The binder covers a surface of the yeast protein YML108W where a helix lies beside a β-strand and the loop that follows it. The binder is an antibody Fv, and its third heavy-chain loop, CDR-H3, pairs with that strand through backbone hydrogen bonds. All structures and outcomes here are model predictions, untested by experiment.

Target: SKSNTYRMLVLLEDDTKINKEDEKFLKGKPGKMHEFVDELILPFNVDELDELNTWFDKFDAEICIPNEGHIKYEISSDGLIVLMLDKEIEEVVEKVKKFVEENN

Starting design: VH: EVQLVESGAEVKKPGSSVKVSCKASGDTFNIPLVSWVRQAPGQGLEWMGGILANFRKTNYAQKFQGRVTITADESTSTAYMELSSLRSEDTAVYYCAREILRFENRKDYHIRLDVWGQGTTVTVSS VL: QSALTQPASVSGSLGQSVTISCTGSSSDIGRGFYVSWYQQHPGKAPNLMIYDTNRASGVSNRFSGSKSGNTASLTISGLQAEDEADYYCSSTLKDKRLVFGGGTKLTVL

Structure prediction before any mutation:
């Protein structure tokens, strides 16, 4: 893939894998562990922010809102978007892949 | 590795303007989506504004609304912050910093600043 | 009044632990209180240490972040001389503006 194209790193978040040493010292919500699943090529370049916004408006409506509370993502200008799904909705990974394919 | 390099120190008169640049370089960085943060001598950090990735819009701290303009030049990977009507209390170090936006959904996000420029000292004296 | 309140200073002895608090105003803080922590040595740019409860890349595991309600905490264990610095919390307000706390000077005794 081209170095100028946005890529989506897909991770699963698993809050059942809490470090027991850290658990003793944590006073609030513990940190989560991440499992790498896939890296997807997105249909817009790093300088196409209007395309990025349009794509994510649709992604939000079709994927994020139906799974509210279990999905989050991070965006910056480095060409990598990090998508984090709770492990309990692992089957949604296939919906994400299909969405990317159909909106390429 | 992304690096942000800011323009050099400036000495300005009250009433004038200053324009600080922030050039991004490194792996891949075509649009510098940055915040601008200043720090007066002996004082804390003060966010001035930034360019938000999700709408290509600028968002400014209320204190600076009307005096600050933040822009970006995609062709040179350079962001700019211009502060007008300078006063002595605008004497500060001005930082640019790369934004990372963490979205729970399109309307619900948080900003962190993971890469910082070296800072530009702006001195306003009569 | 800042939307985020930090103590002006804290101190701790070499090898001990300290905790720096950051309390947000409920009227200005948006959904899900997310706080980032920055360390700043004199004459240097700030450095991202913690975002929410995660350590930034390259940050020692002596630094940890936690939160409960509208209070976030930065805990530094095994204090070393190099930890002496100013520490700032930040958060995103309801109107998507970023704000910093007033800063906390950590003195290592």
């Amino acid at each position: 893939s081209k170095s100028n194209t946005y890529r989506m790193l897909v991770l699963l978040e698993d809050d059942t894998k809490i470090n027991k040493e850290d658990e003793k010292f944590l006073k609030g919500k513990p940190g989560k562990m991440h499992e790498f699943v896939d890296e997807l090529i997105l249909p817009f370049n790093v300088d196409e922010l209007d395309e990025l916004n349009t794509w994510f408006d649709k992604f939000d409506a079709e994927i994020c809102i139906p799974n509210e509370g279990h999905i989050k993502y991070e965006i910056s200008s480095d060409g990598l978007i990090v998508l984090m799904l709770d492990k309990e909705i692992e089957e949604v990974v296939e919906k994400v892949k299909k969405f990317v394919e159909e909106n390429n | 590795e992304v690096q942000l390099v800011e323009s050099g120190a400036e000495v300005k008169k009250p009433g004038s303007s200053v324009k600080v640049s922030c050039k991004a370089s490194g792996d891949t960085f075509n649009i510098p989506l940055v915040s601008w943060v200043r720090q007066a001598p002996g004082q804390g950090l003060e966010w001035m504004g930034g360019i938000l990735a999700n709408f290509r819009k600028t968002n400014y701290a209320q204190k600076f609304q009307g005096r600050v303009t933040i822009t970006a030049d995609e062709s040179t990977s350079t962001a700019y912050m211009e502060l007008s009507s300078l006063r002595s209390e605008d004497t500060a170090v001005y930082y640019c910093a790369r934004e990372i936006l963490r979205f729970e959904n399109r309307k619900d996000y948080h900003i962190r600043l993971d890469v910082w420029g070296q800072g530009t000292t702006v001195t306003v004296s009569s | 009044q800042s939307a985020l309140t930090q103590p002006a200073s804290v101190s701790g002895s070499l090898g001990q632990s300290v905790t720096i608090s950051c309390t947000g105003s409920s009227s200005d803080i948006g959904r899900g209180f997310y706080v980032s922590w920055y360390q700043q040595h004199p004459g240097k740019a700030p450095n991202l240490m913690i975002y929410d409860t995660n350590r930034a890349s390259g940050v020692s595991n002596r630094f940890s972040g936690s939160k409960s309600g509208n209070t976030a905490s930065l805990t530094i264990s095994g204090l070393q001389a190099e930890d002496e610095a100013d520490y700032y919390c930040s958060s995103t307000l309801k109107d998507k503006r970023l704000v910093f706390g007033g800063g906390t000077k950590l003195t290592v005794l």

Binder residues carry H: (heavy) or L: (light), while target residues have no prefix. Numbering is sequential along each chain. Every step modifies the baseline, the best design so far.

## Step 1

Problem: Could H:Asn54→Leu, H:Phe55→Trp and H:Arg106→Leu give the binder a tighter hold?

Solution: No, the predicted hold stays similar, and the baseline stands. In CDR-H2, H:Leu54 gains nonpolar contact with Leu52, Phe56 and Ile75, while H:Trp55 only grazes the helix. Possibly offsetting that gain, position 106 gives up its salt bridge to Asp57, and the shifted pose breaks another between L:Arg31 and Glu68.

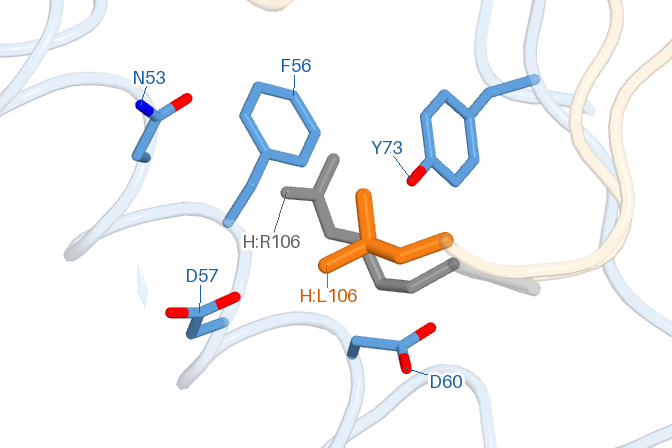
H:Arg106→Leu near Asn53, Phe56, Asp57 and Asp60, with the old side chain gray, the new one orange and target residues blue. Each close-up shows one of several predicted models, with close polar atoms joined by dashes; a bond that most other predictions lack is treated as absent in the text.

## Step 2

Problem: Explain briefly how H:Thr28→Ser, H:Phe29→Ser and H:Arg102→Trp affect binding.

Solution: They severely erode predicted binding and are discarded. In CDR-H1, H:Ser29 lacks the ring that rested on Ser77. H:Trp102 still lies against Lys72 and Glu74 but cannot form arginine's salt bridge. The binder shifts, and H:Arg106 loses its bridge to Asp57 too.

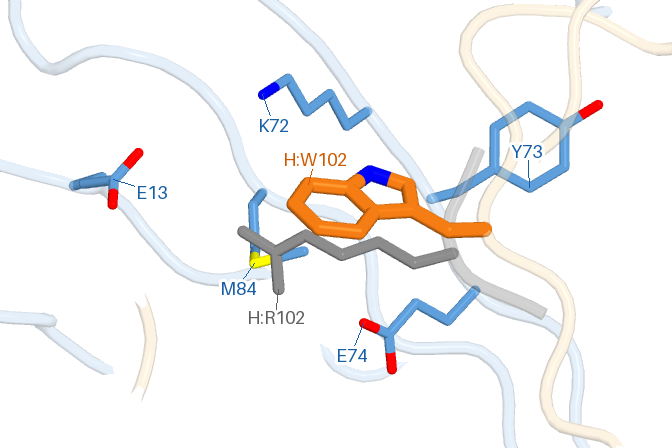
H:Arg102→Trp beside Lys72, Tyr73 and Glu74.

## Step 3

Problem: Do H:Pro32→Ser, L:Gly30→Arg and L:Lys96→Gly leave binding unchanged?

Solution: No, computed binding goes down, so the baseline stays. None of the original residues touches the target steadily, yet the pose moves and the H:Arg102 salt bridge to Glu74 breaks. Exchanging proline and glycine alters backbone flexibility, so the effect may be indirect.

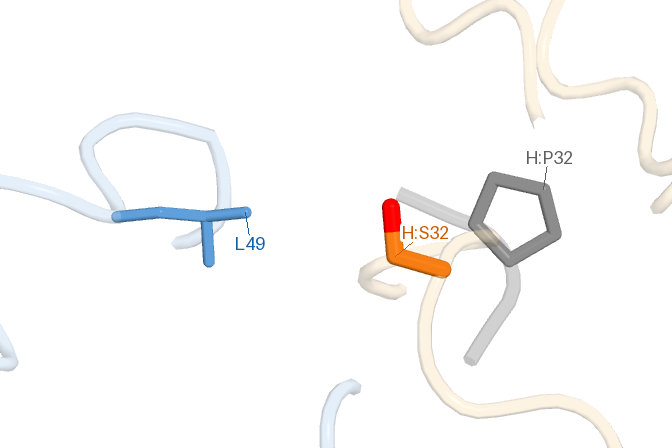
H:Pro32→Ser near Leu49, with the old binder overlaid on the new pose.

## Step 4

Problem: With H:Asn54→Leu and H:Leu101→Phe, is binding tightened or loosened?

Solution: Seemingly neither, in the model, and the pair is dropped. H:Leu54 reaches Leu52 and Ile75 without evident benefit. H:Phe101 preserves the hydrogen bond to Ile75, which uses only backbone atoms.

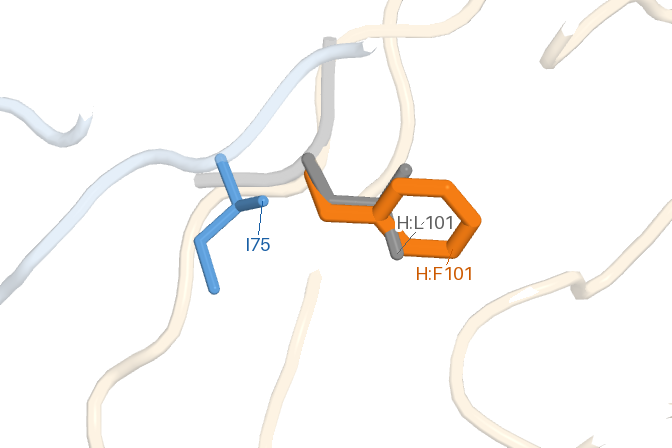
H:Leu101→Phe beside Ile75.

## Step 5

Problem: Say what H:Asn54→Leu, H:Phe55→Trp and H:Arg102→Thr do to the interaction.

Solution: They tighten the predicted interaction and enter the baseline. H:Leu54 nestles among Tyr6, Leu52, Phe56 and Ile75, and H:Trp55 leans on Asn53. H:Thr102 trades the Glu74 salt bridge for a hydrogen bond and removes a positive charge beside Lys72. Step 1 shared the first two changes, so relief of that repulsion may contribute, though it is not isolated.

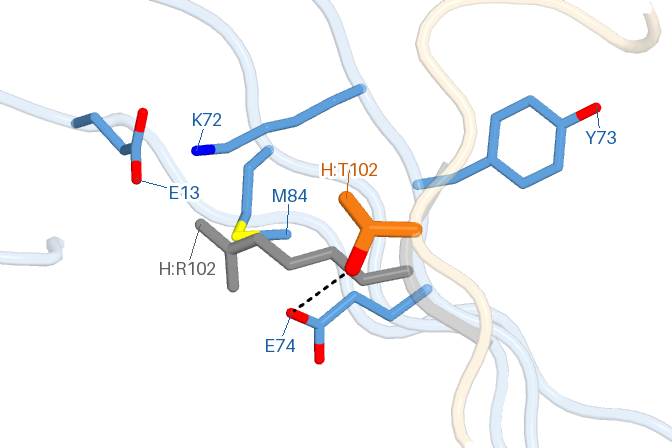
H:Arg102→Thr beside Lys72, Tyr73 and Glu74.

## Step 6

Problem: Should the variant with H:Arg106→Leu and L:Tyr51→Glu be considered a downgrade?

Solution: No, it is a predicted upgrade and becomes the baseline. H:Leu106 keeps the backbone hydrogen bond to Asp60 but surrenders arginine's bonds to Asn53 and Asp57, while H:Asn105 settles against Ile65. Framework residue L:Glu51 brings a like charge near Glu74, whose hydrogen bond with H:Thr102 disappears. These contacts do not readily explain the gain.

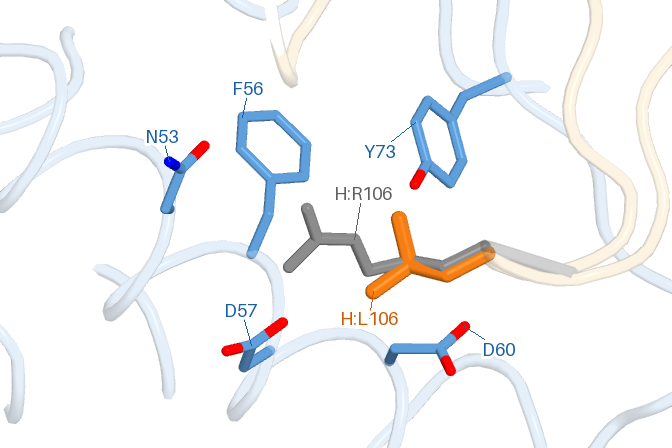
H:Arg106→Leu near Asn53, Phe56, Asp57 and Asp60.

## Step 7

Problem: Could H:Arg56→Lys, H:Arg98→Gln and H:Glu99→Thr strengthen the hold?

Solution: No, the modelled hold is far looser, and all are rejected. H:Lys56 swaps a hydrogen bond with the Val46 backbone for a salt bridge to Asp50, H:Gln98 bonds to Ser77, and position 99 remains marginal. However, the shifted pose separates H:Leu33 from Ser77 and H:Leu54 from Phe56. The new polar bonds apparently cannot compensate.

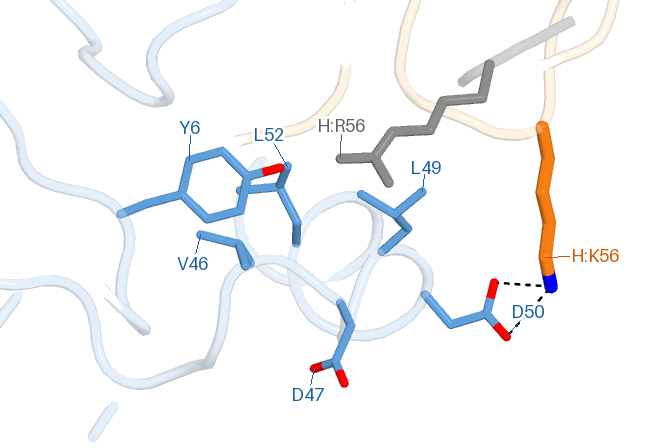
H:Arg56→Lys near Val46, Leu49 and Asp50.

## Step 8

Problem: How does the reversion L:Glu51→Tyr affect binding?

Solution: It leaves predicted binding about as it is, so L:Glu51 stays. Tyrosine removes the like charge near Glu74 and merely brushes that residue. Since either side chain serves, H:Arg106→Leu probably supplied the gain in step 6.

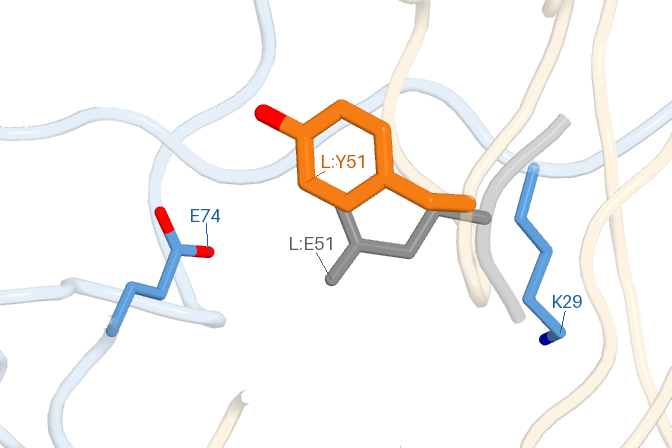
L:Glu51→Tyr near Lys29 and Glu74.

## Step 9

Problem: Does H:Phe29→Thr leave binding unchanged?

Solution: No, expected binding falls, and phenylalanine stays. H:Phe29 contacts Tyr6, Val46 and the loop from Ser77 to Gly79, whereas threonine sits by Lys2 and Asn4. A small polar side chain probably cannot fill the space the ring occupies.

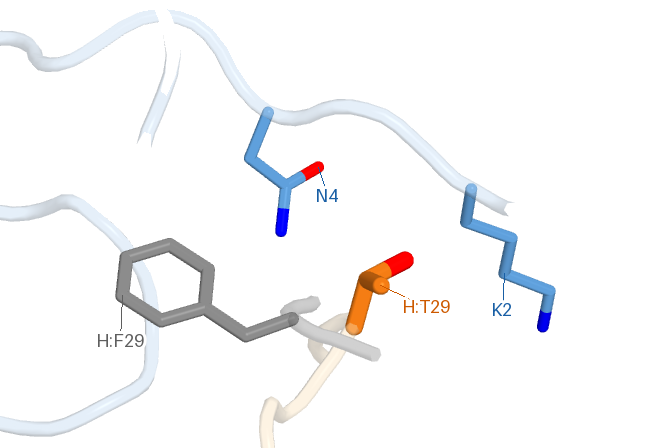
H:Phe29→Thr near Lys2 and Asn4, with the old binder overlaid on the new pose.

## Step 10

Problem: With H:Thr102→Ile, H:Glu104→Tyr and H:Leu106→Arg, is binding tightened or loosened?

Solution: Loosened, by the look of the prediction, so the baseline holds. H:Ile102 loses contact with Lys72 as H:Tyr104 gains it, and H:Arg106 restores the Asp57 salt bridge. The pose also shifts, pulling H:Phe29 off Val46, Asp78 and Gly79, which may outweigh that bridge.

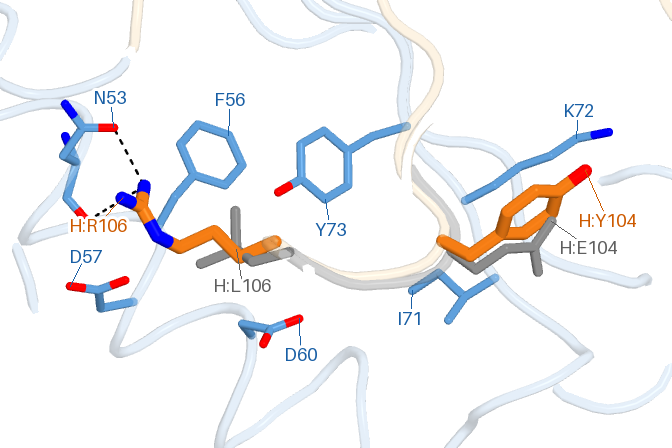
H:Leu106→Arg and H:Glu104→Tyr near Asn53, Asp57, Asp60 and Lys72.

## Step 11

Problem: Say what H:Thr28→Ala, H:Glu104→Ile and L:Ala56→Thr do to the interaction.

Solution: They loosen the computed interaction and are set aside. All three positions make glancing contact at most, before and after. The cost may lie in a shift that again draws H:Phe29 away from Val46, Asp78 and Gly79.

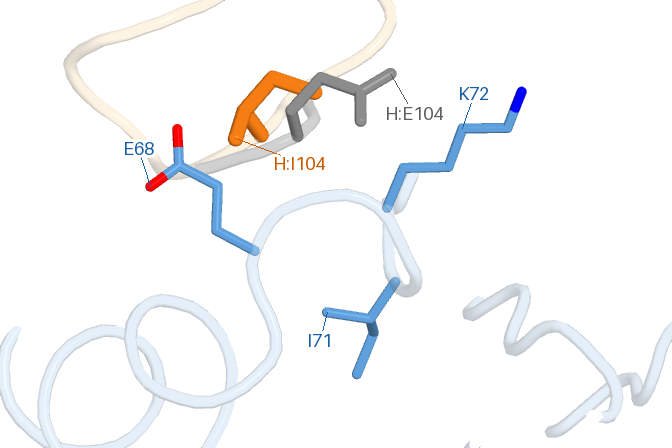
H:Glu104→Ile near Glu68, Ile71 and Lys72.

## Step 12

Problem: Is the variant with H:Thr28→Val, H:Ile100→Met and H:Phe103→Tyr a downgrade?

Solution: Yes, a large predicted downgrade, and it is not kept. No reliable pose emerges, so its contacts are unknown. In the baseline, H:Ile100 rests on Glu74 and H:Phe103 on Tyr73 and Ile75. A longer side chain or an added hydroxyl might disturb this fit, but no single change can be blamed.

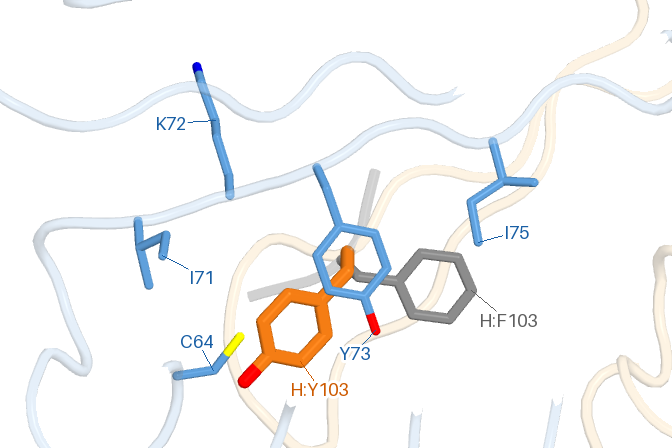
H:Phe103→Tyr with Cys64, Tyr73 and Ile75.

## Step 13

Problem: Could H:Asp27→His give a tighter hold?

Solution: No, the predicted hold is looser, and aspartate stays. Its hydrogen bond to Ser77 vanishes with the bulkier histidine, and nearby H:Phe29 loses Val46 and Asp78. The short hydrogen-bond acceptor may help seat CDR-H1.

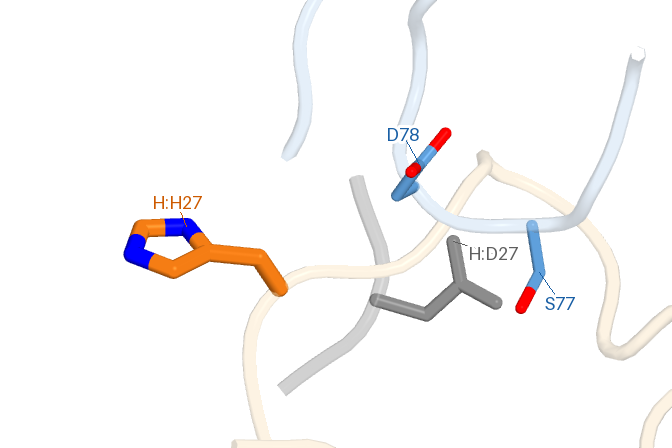
H:Asp27→His beside Ser77 and Asp78.

## Step 14

Problem: Explain briefly how H:Glu104→Tyr alone affects binding.

Solution: It slightly boosts modelled binding and joins the baseline. Glutamate only skims Cys64, Ile71 and Lys72, whereas tyrosine lies against Lys72, plausibly because a flat ring suits lysine's hydrocarbon stem. This points to the other two changes as the trouble in step 10.

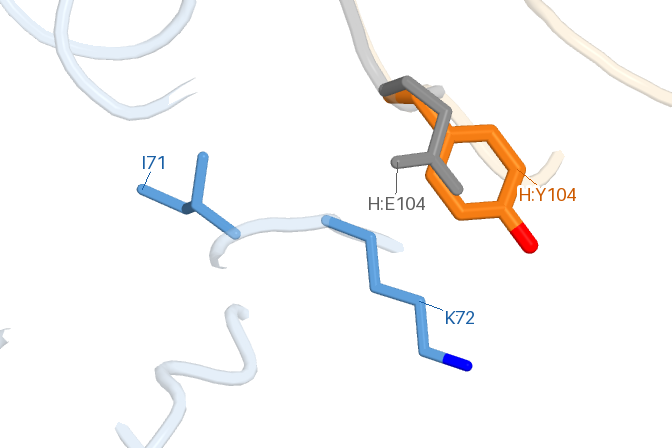
H:Glu104→Tyr beside Ile71 and Lys72.

## Step 15

Problem: Do H:Thr28→Ala, H:Leu101→Tyr and H:Phe103→Glu leave binding unchanged?

Solution: No, predicted binding drops sharply, and the baseline stands. The binder adopts a different pose, in which H:Glu103 takes over the backbone bond to Ile75 from position 101 and abandons Tyr73. H:Ala28 also loses threonine's bond to the Asp78 backbone. Replacing a well-packed ring with a charge may help upset the strand pairing.

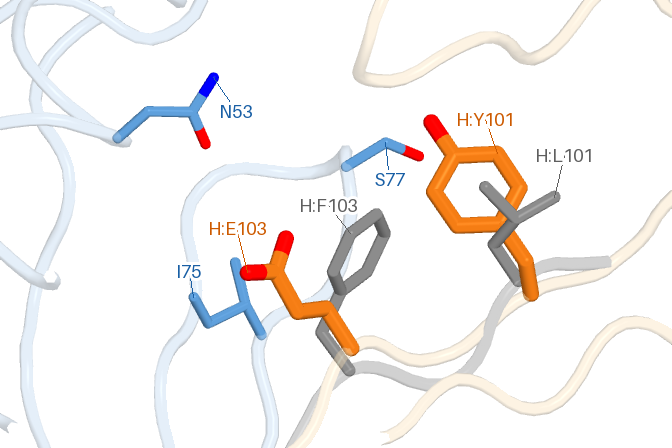
H:Phe103→Glu and H:Leu101→Tyr near Asn53, Ile75 and Ser77, with the old binder overlaid on the new pose.

## Step 16

Problem: With H:Thr28→Ser, H:Phe29→Ser and H:Leu54→Ile, is binding tightened or loosened?

Solution: Probably loosened, according to the model, so none is kept. Neither serine holds steady contact with the target, and H:Ile54 retains Ile75 but loses Leu52 and Phe56. Thinner nonpolar packing at both sites could account for a decline.

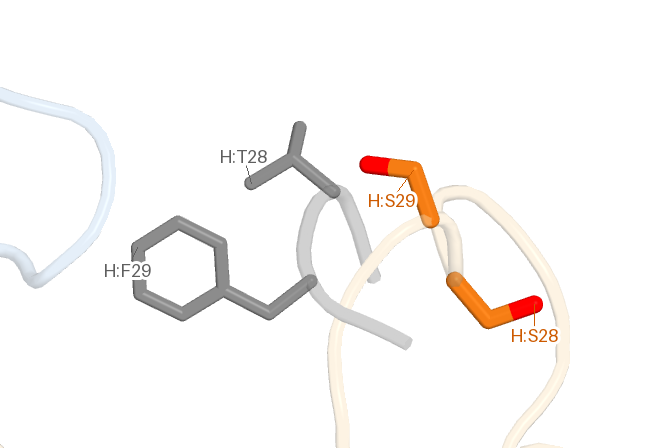
H:Phe29→Ser and H:Thr28→Ser, with the old binder overlaid on the new pose.

## Step 17

Problem: Say what H:Leu101→Lys does to the interaction.

Solution: It greatly loosens the predicted interaction, and leucine stays. The backbone bond to Ile75 survives, but the binder shifts, H:Phe29 leaves Tyr6 and Ser77, and H:Leu33 leaves Ser77. A charge is probably costly to accommodate beside nonpolar Ile75.

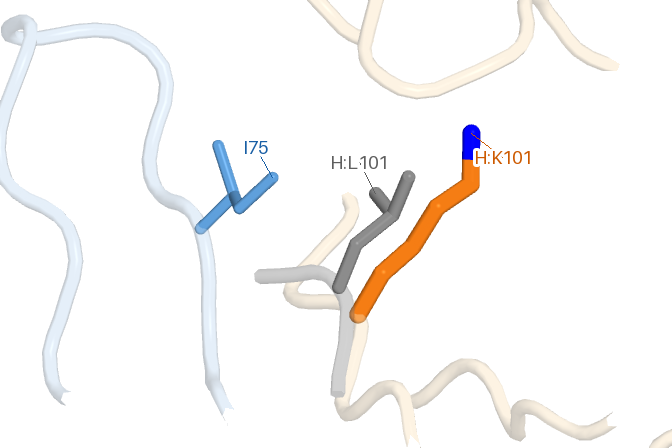
H:Leu101→Lys beside Ile75.

## Step 18

Problem: Should the variant with H:Leu101→Phe and L:Gly30→Arg count as a downgrade?

Solution: No, it is predicted to be essentially a lateral move, and the baseline remains. H:Phe101 keeps the bond to Ile75, and L:Arg30 makes no lasting contact. The pose shifts, but H:Phe29 finds replacement partners in Arg7, Leu9 and Leu80. As in step 4, position 101 seems to tolerate a nonpolar ring.

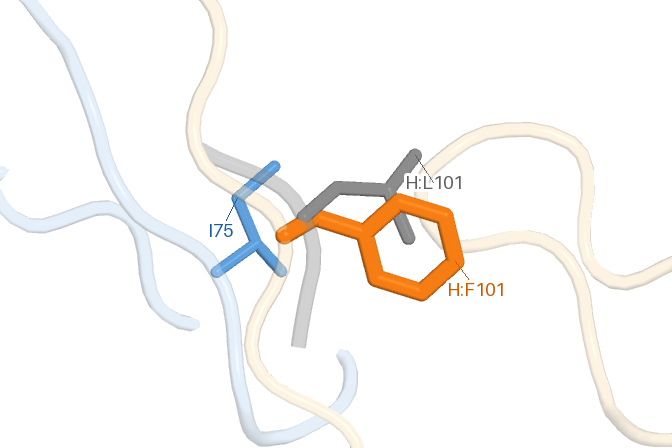
H:Leu101→Phe next to Ile75.

## What the target wants

The best design comes from step 14 and is predicted to bind far better than the start. It carries H:Asn54→Leu, H:Phe55→Trp, H:Arg102→Thr, H:Glu104→Tyr, H:Arg106→Leu and L:Tyr51→Glu.

Final design: VH: EVQLVESGAEVKKPGSSVKVSCKASGDTFNIPLVSWVRQAPGQGLEWMGGILALWRKTNYAQKFQGRVTITADESTSTAYMELSSLRSEDTAVYYCAREILTFYNLKDYHIRLDVWGQGTTVTVSS VL: QSALTQPASVSGSLGQSVTISCTGSSSDIGRGFYVSWYQQHPGKAPNLMIEDTNRASGVSNRFSGSKSGNTASLTISGLQAEDEADYYCSSTLKDKRLVFGGGTKLTVL

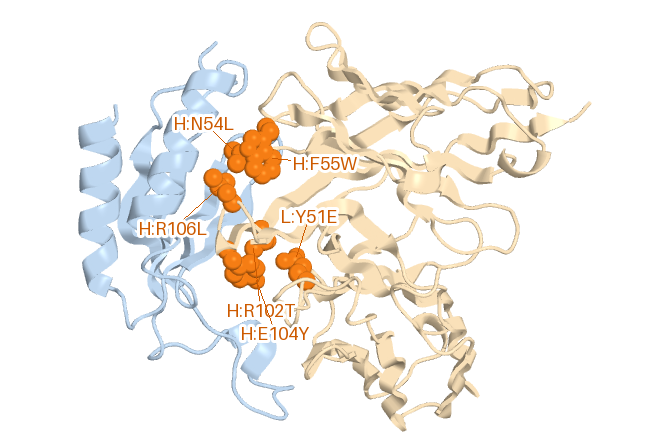
The final complex, with the target pale blue, the binder pale orange and side chains that differ from the start as orange spheres.

Along the strand, the predictions favor backbone pairing with Tyr73 and Ile75, supported by leucine or phenylalanine at H:101 and, less certainly, phenylalanine at H:103. Beside Lys72 they slightly favor H:Tyr104. Toward the helix, they favor H:Leu106 once H:Leu54, H:Trp55 and the small, neutral H:Thr102 are present, a trio whose benefit appears only as a group. At the Ser77 loop, they favor the ring of H:Phe29 and the hydrogen bond from H:Asp27.

The predictions argue against lysine at H:101, small polar residues at H:29, and salt bridges gained at the expense of existing packing.